User: One glutamate on a helix of my target, succinate dehydrogenase assembly factor 2 from Obtectomera, touches two loops of a nanobody at once.

Target: MLENDLLLSTFAKKYLDDFSEEQTMMYDRLINSPSNDWDIFYWIVEKKPTPKEFDNEIMNLLKRHAKNEERTALRQPDLH

Starting nanobody: QVQLVESGGGLVQAGGSLRLSCAASGNLGSINIWGWYRQTPGSQRELVATIFSANGRFAGNTNYVDSVKGRFTISGDNAKNTVYLQMSSLKPEDTAVYYCNLENFYFGTSERYDYWGQGTQVTVSS

Structure prediction before any mutation:
Amino acid sequence: MLENDLLLSTFAKKYLDDFSEEQTMMYDRLINSPSNDWDIFYWIVEKKPTPKEFDNEIMNLLKRHAKNEERTALRQPDLH
Amino acid sequence: QVQLVESGGGLVQAGGSLRLSCAASGNLGSINIWGWYRQTPGSQRELVATIFSANGRFAGNTNYVDSVKGRFTISGDNAKNTVYLQMSSLKPEDTAVYYCNLENFYFGTSERYDYWGQGTQVTVSS
Repeated sequence: MLENDLLLSTFAKKYLDDFSEEQTMMYDRLINSPSNDWDIFYWIVEKKPTPKEFDNEIMNLLKRHAKNEERTALRQPDLH
Repeated sequence: QVQLVESGGGLVQAGGSLRLSCAASGNLGSINIWGWYRQTPGSQRELVATIFSANGRFAGNTNYVDSVKGRFTISGDNAKNTVYLQMSSLKPEDTAVYYCNLENFYFGTSERYDYWGQGTQVTVSS
């Protein structure tokens, strides 16, 4: 999914190197969740509520990152 | 709670330099985004620069608005919980009240916290 890939790749470049092991595991759990890729994107851009199991500091940082990349992430056309 | 105190503003000639400081008191988050913003009367606050810190350490992750790139440098001091904005080659359009901002997130919580300092005036004369 192009929107998630772009958002997540820029996020990873920016923040992942400074994460603790626990924070990295939280991130990995989110991106490898069985949820639909569109659901993950909609949680991040706050079009759907974030499930409790992912409602943590990593998700908060992702939401902030998405707002800072708003032109790129929110205005890209949906694919498929 | 976190409190932020800015200092280091003042009057300076164009081409000059100033160093702003923002000292934080209280418990910082596991993730912290520190920012300098500036504002002129009648306008919204404009982001100037950010620096990221996590787990007690400032990262090399910084961002700047285009108009200050190459002239301003944001940095942090872990021991003092303080961020700095080194401003060089100052221009009259840099005249503004400069505000320190801290967004922090605490481990294991969904809560977001957002703190602002009182502001420090920077005036650049020609």

How should I read substitutions in this binder?

Reply: That glutamate is target Glu57, with both chains numbered sequentially rather than by an antibody scheme. All structures and outcomes here are computed, and none is confirmed by experiment. Each round is compared with the template, the best design so far.

User: Binder Glu103 and Arg112 form salt bridges with target Arg64 and Glu46, and Ser110 touches target Asp55 and Asn60. Is E103D/S110H/R112Q predicted to out-bind the template?

Reply: No, it falls far short, with no reliable pose. Shortening one charged side chain and neutralizing another may disrupt both bridges.

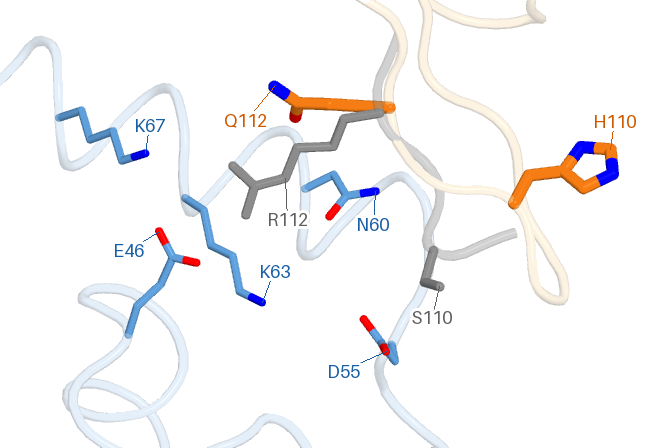
S110H and R112Q on the template's pose near target Glu46, Asp55 and Asn60, with old side chains gray, new ones orange and target residues blue. In every panel, a dashed line is a polar contact in that particular model; the description keeps to bonds found in a majority of the models.

User: Binder Ser30 hydrogen-bonds to target Glu57, Phe52 packs against target Tyr15, Asp18 and Leu61, and Arg57 has no steady contact. My colleague expects S30R/F52I/R57P to bind more poorly. Is that so?

Reply: Yes, predicted binding is far poorer. With no dependable pose, the three effects cannot be separated.

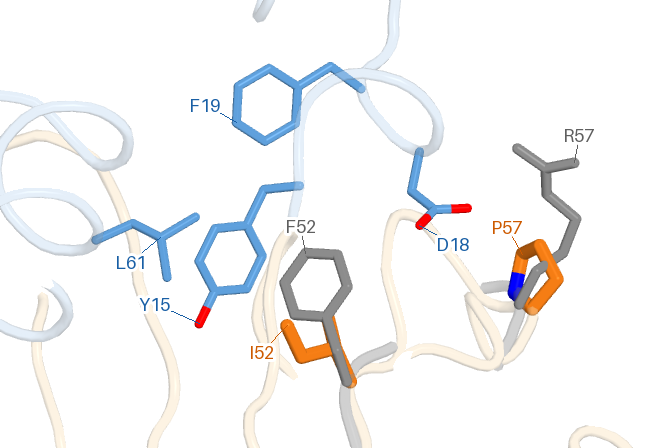
F52I and R57P overlaid near target Tyr15, Asp18 and Leu61.

User: Does S30R alone, replacing that hydrogen-bonding serine, sacrifice predicted strength?

Reply: Yes, heavily, and docking becomes uncertain. Arginine complements glutamate's charge but is probably too long for this spot.

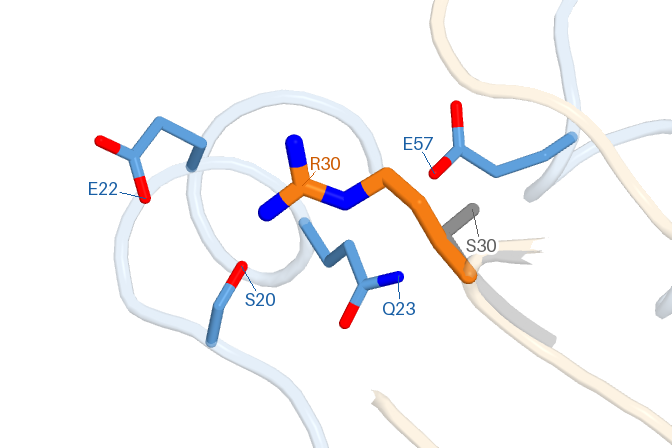
S30R overlaid near target Gln23 and Glu57.

User: Binder Gly108 bonds to target Glu57 through its backbone. Can F52L/G108R, which also replaces the ring against target Tyr15, beat the template?

Reply: No, it is predicted to trail badly and finds no clear pose. Leucine offers less flat surface, and arginine may crowd the glycine's close approach.

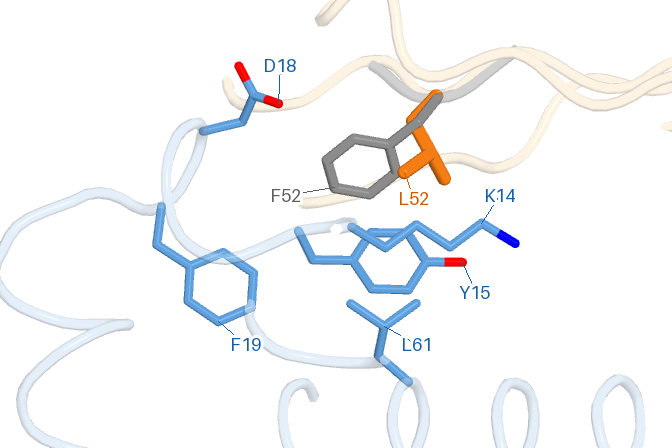
F52L overlaid near target Tyr15 and Leu61.

User: Binder Ala59 rests on target Asp18. Is F52L/A59F/E103Q, also changing the partners of target Tyr15 and Arg64, weaker, as my colleague suspects?

Reply: Yes, much weaker in the prediction, without a credible pose. Added bulk, the missing ring or the lost charge could each contribute.

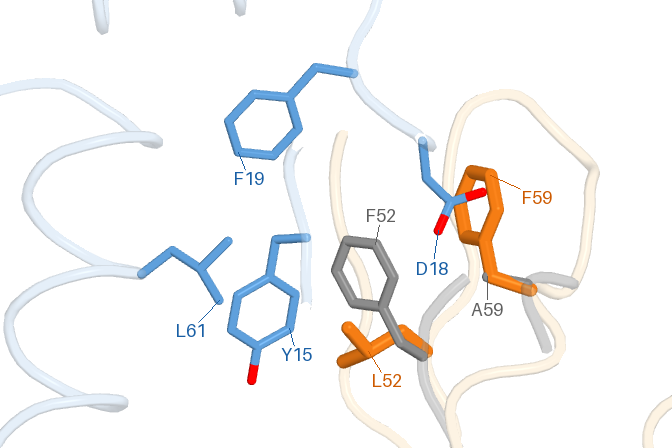
F52L and A59F overlaid near target Tyr15 and Asp18.

User: Does S30R/A59M/S110R, enlarging the small residues against target Glu57, Asp18 and Asp55, cost strength?

Reply: Yes, the predicted loss is large and the pose unresolved. S30R does that alone, so we learn little about the others.

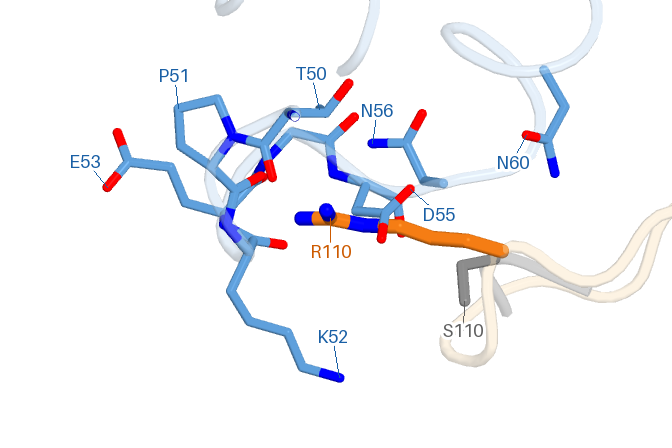
S110R overlaid near target Asp55 and Asn60.

User: Binder Glu111 grazes target Asn60. Can G108P/E111M, which also alters the backbone bonded to target Glu57, bind better?

Reply: No, it is predicted far worse, with no settled pose. Proline lacks an amide hydrogen and restricts the backbone, which may break that bond.

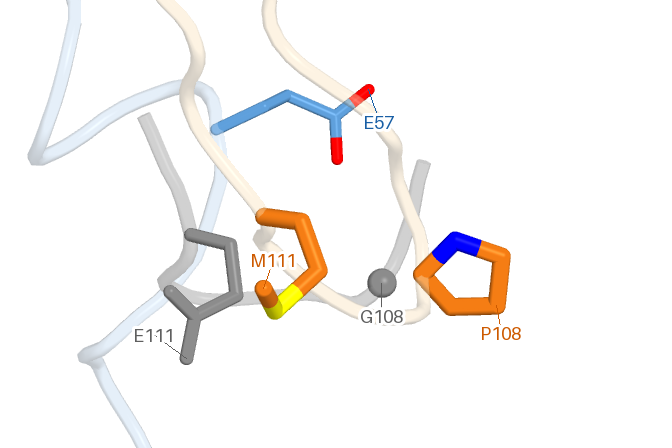
G108P and E111M overlaid near target Glu57.

User: Binder Phe107 packs against target Glu22, Met26 and Glu57. My colleague thinks F107H binds more poorly. Do the predictions agree?

Reply: No, it is predicted to bind more strongly and becomes the template. Histidine keeps all three contacts and hydrogen-bonds to both glutamates. A polar ring apparently suits this acidic patch better than a purely hydrophobic one.

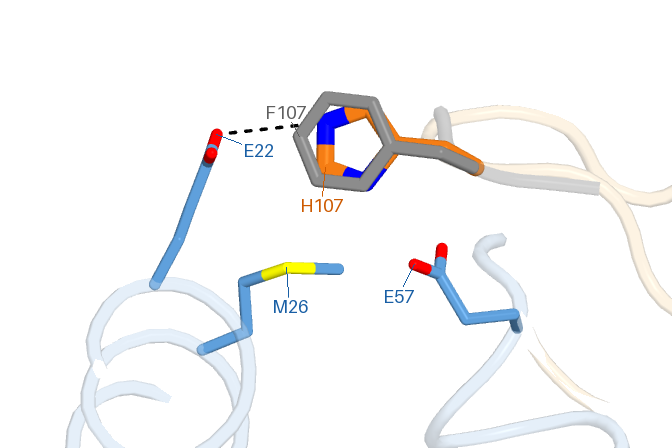
F107H with target Glu22, Met26 and Glu57.

User: Binder Phe105 lies across target Glu57, Asn60, Leu61 and Arg64. Does S30K/F105R, also replacing the serine at target Glu57, sacrifice strength?

Reply: Yes, predicted strength drops sharply, leaving no trustworthy pose. Lysine may be too long at 30, while arginine at 105 would bring like charge toward target Arg64.

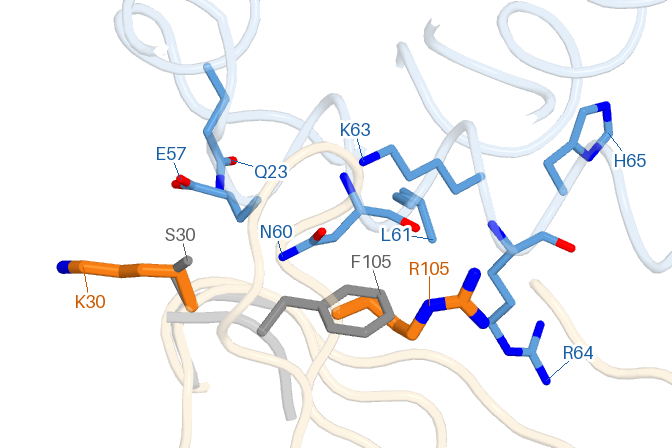
S30K and F105R overlaid near target Glu57, Leu61 and Arg64.

User: Binder Ile31 packs against target Glu57 and Leu61, while Tyr106 only brushes Glu57. Can I31L/Y106P out-bind the template?

Reply: Yes, in the prediction, and both substitutions carry forward. Leu31 additionally reaches target Phe19, and binder Ala54 now meets target Asp18. Pro106 remains peripheral but may stiffen CDR3. Either substitution could explain the gain.

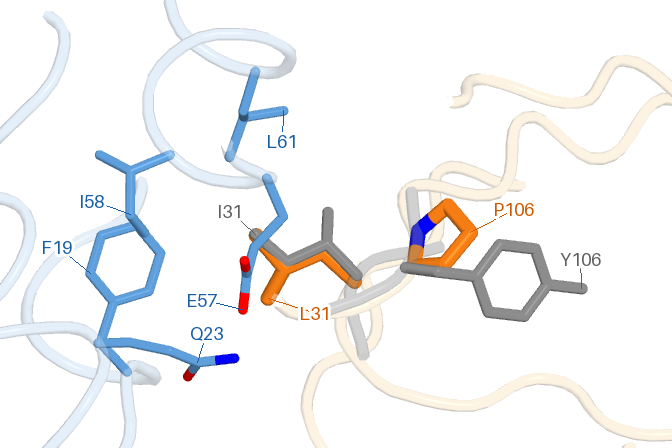
I31L and Y106P with target Phe19, Glu57 and Leu61.

User: Binder Pro106 skims target Glu57, and the backbones of Thr109 and Ser110 bond to target Asn60. Is P106A/T109R/S110G weaker, as my colleague believes?

Reply: Yes, it is predicted weaker. Ala106 and Gly110 make backbone bonds to target Asn60 and Asp55, while Arg109 hardly touches either. Binder Leu31 and Ile33 lose target Leu61, and His107 loses its bond to target Glu22, suggesting that a looser loop shifts the fit.

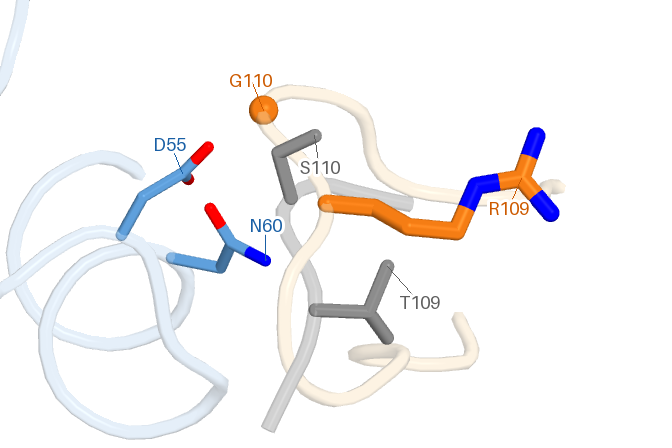
T109R and S110G near target Asp55 and Asn60, with the old binder laid onto the new pose.

User: Binder Gly56 and Asn104 have no steady target contacts. Does G56N/N104S/S110D, also changing the serine bonded to target Asn60, give up strength?

Reply: No, predicted strength improves, making this the template. Positions 56 and 104 still lack steady contacts. Asp110 keeps the backbone bond and packs against target Asp55 despite their like charges. These contacts do not explain the gain.

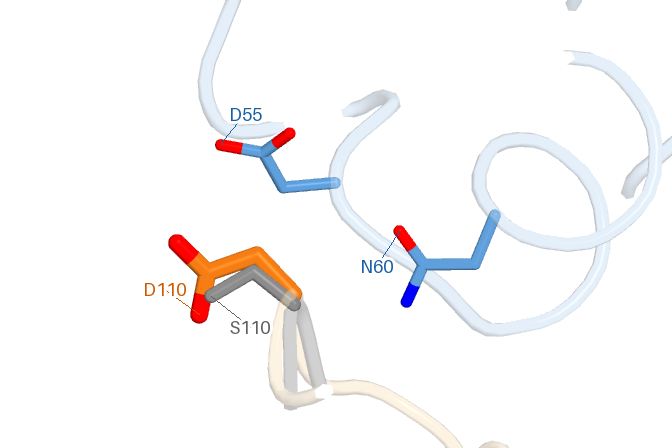
S110D with target Asp55 and Asn60.

User: Binder Phe52 now packs against target Tyr15 and Leu61, Gly108 bonds to target Glu57, and Thr109 grazes that region. Can F52Y/G108L/T109P bind more tightly?

Reply: No, it is predicted to fall far short. Tyr52 trades target Leu61 for Asp18, Leu108 loses the Glu57 bond, and Pro109 rests on target Asp55. Binder Asn55 and Asp110 gain hydrogen bonds, but Ile33 loses target Leu61 and His107 its bond to target Glu22. The central contacts probably matter more.

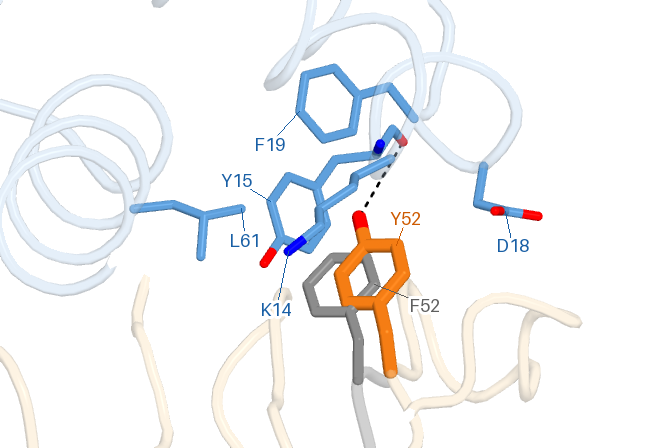
F52Y with target Tyr15, Asp18 and Leu61.

User: Binder Leu31 and Phe105 cover target Leu61, and His107 bonds to two target glutamates. Is my colleague justified in expecting less from L31A/F105D/H107F?

Reply: Yes, predicted binding is far weaker, with no convincing pose. The variant likely strips hydrophobic cover, and it reverses the favorable histidine substitution.

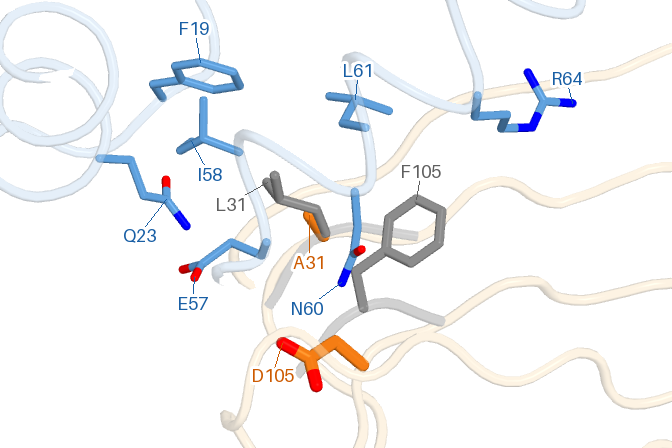
L31A and F105D overlaid near target Phe19, Glu57 and Leu61.

User: Does L31M/E103W/R112Y, changing the leucine on target Phe19 and the salt bridges to target Arg64 and Glu46, sacrifice strength?

Reply: Yes, greatly, in the prediction. Met31 adds target Gln23 and Ile58, and Trp103 and Tyr112 still pack against target Arg64 and Asn60, respectively. Both bridges vanish, however, as does binder Ala54's contact with target Asp18. Extra packing seemingly cannot replace the charge pairs.

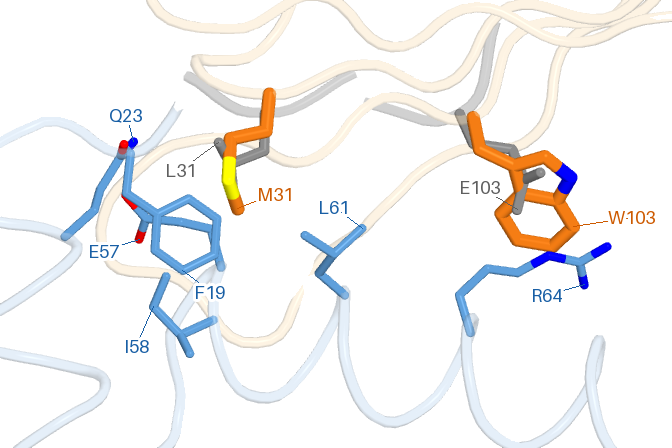
L31M and E103W with target Phe19, Ile58 and Arg64.

User: Binder Ser30, Phe105 and Gly108 all touch target Glu57. Can S30R/F105Q/G108L surpass the template?

Reply: No, it is predicted far weaker and has no reliable pose. S30R may suffice to explain that.

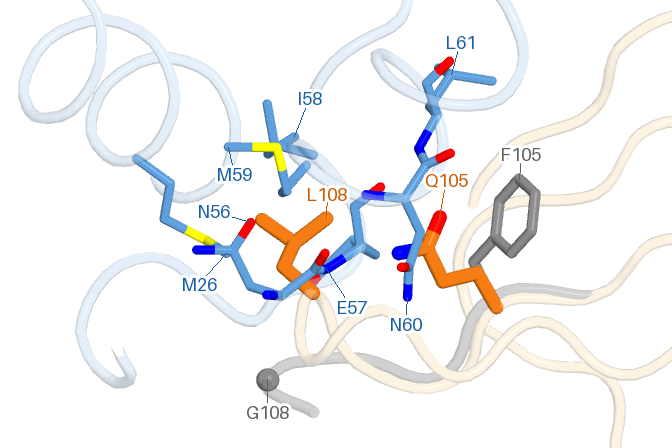
F105Q and G108L overlaid near target Glu57, Asn60 and Leu61.

User: Binder Phe52, Ala59 and Asp110 meet target Tyr15, Asp18 and Asp55, respectively. Does F52I/A59G/D110F bind more poorly, as my colleague supposes?

Reply: Yes, far more poorly by prediction, with docking unresolved. Packing lost at 52 and 59, or bulk added at 110, could be responsible.

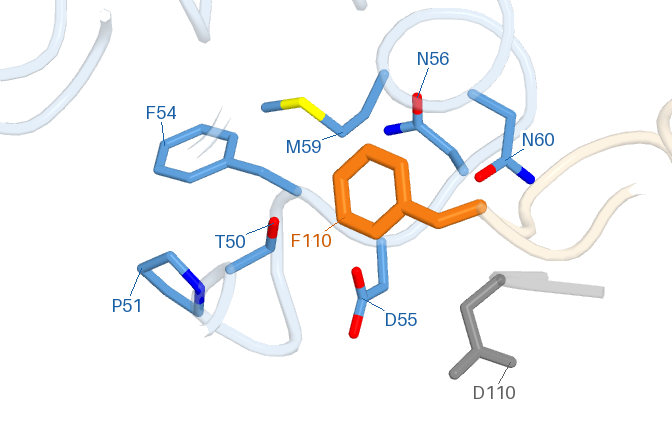
D110F overlaid near target Asp55 and Asn60.

User: Which design is best overall, and what does this target want?

Reply: The best carries I31L/G56N/N104S/Y106P/F107H/S110D and is predicted to bind far better than the start, with a confident interface.

Final nanobody: QVQLVESGGGLVQAGGSLRLSCAASGNLGSLNIWGWYRQTPGSQRELVATIFSANNRFAGNTNYVDSVKGRFTISGDNAKNTVYLQMSSLKPEDTAVYYCNLESFPHGTDERYDYWGQGTQVTVSS

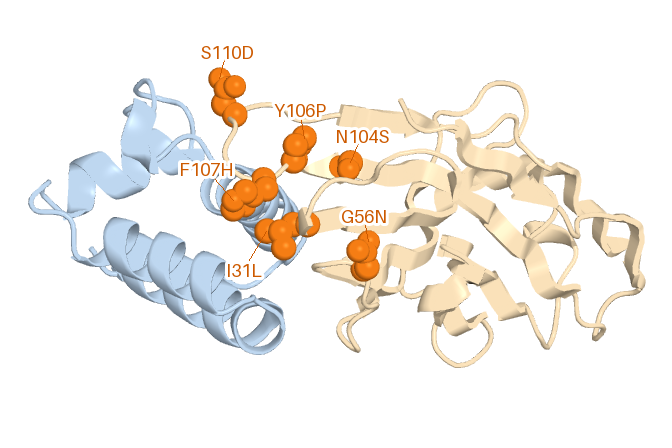
The final complex, with the target pale blue, the binder pale orange and substituted side chains as orange spheres.

The predictions favor surrounding target Glu57 with hydrogen bonds from a small Ser30, the backbone of Gly108 and a polar ring, His107, which also reaches target Glu22. They favor hydrophobic cover over target Phe19, Tyr15 and Leu61 from binder Leu31, Ile33, Phe52 and Phe105, along with charges at binder Glu103 and Arg112 to pair with target Arg64 and Glu46.

They disfavor long basic side chains at binder position 30, replacing Gly108 or either phenylalanine, and giving up the salt bridges. Only S30R and F107H are tested alone, so the other preferences are inferred from combinations.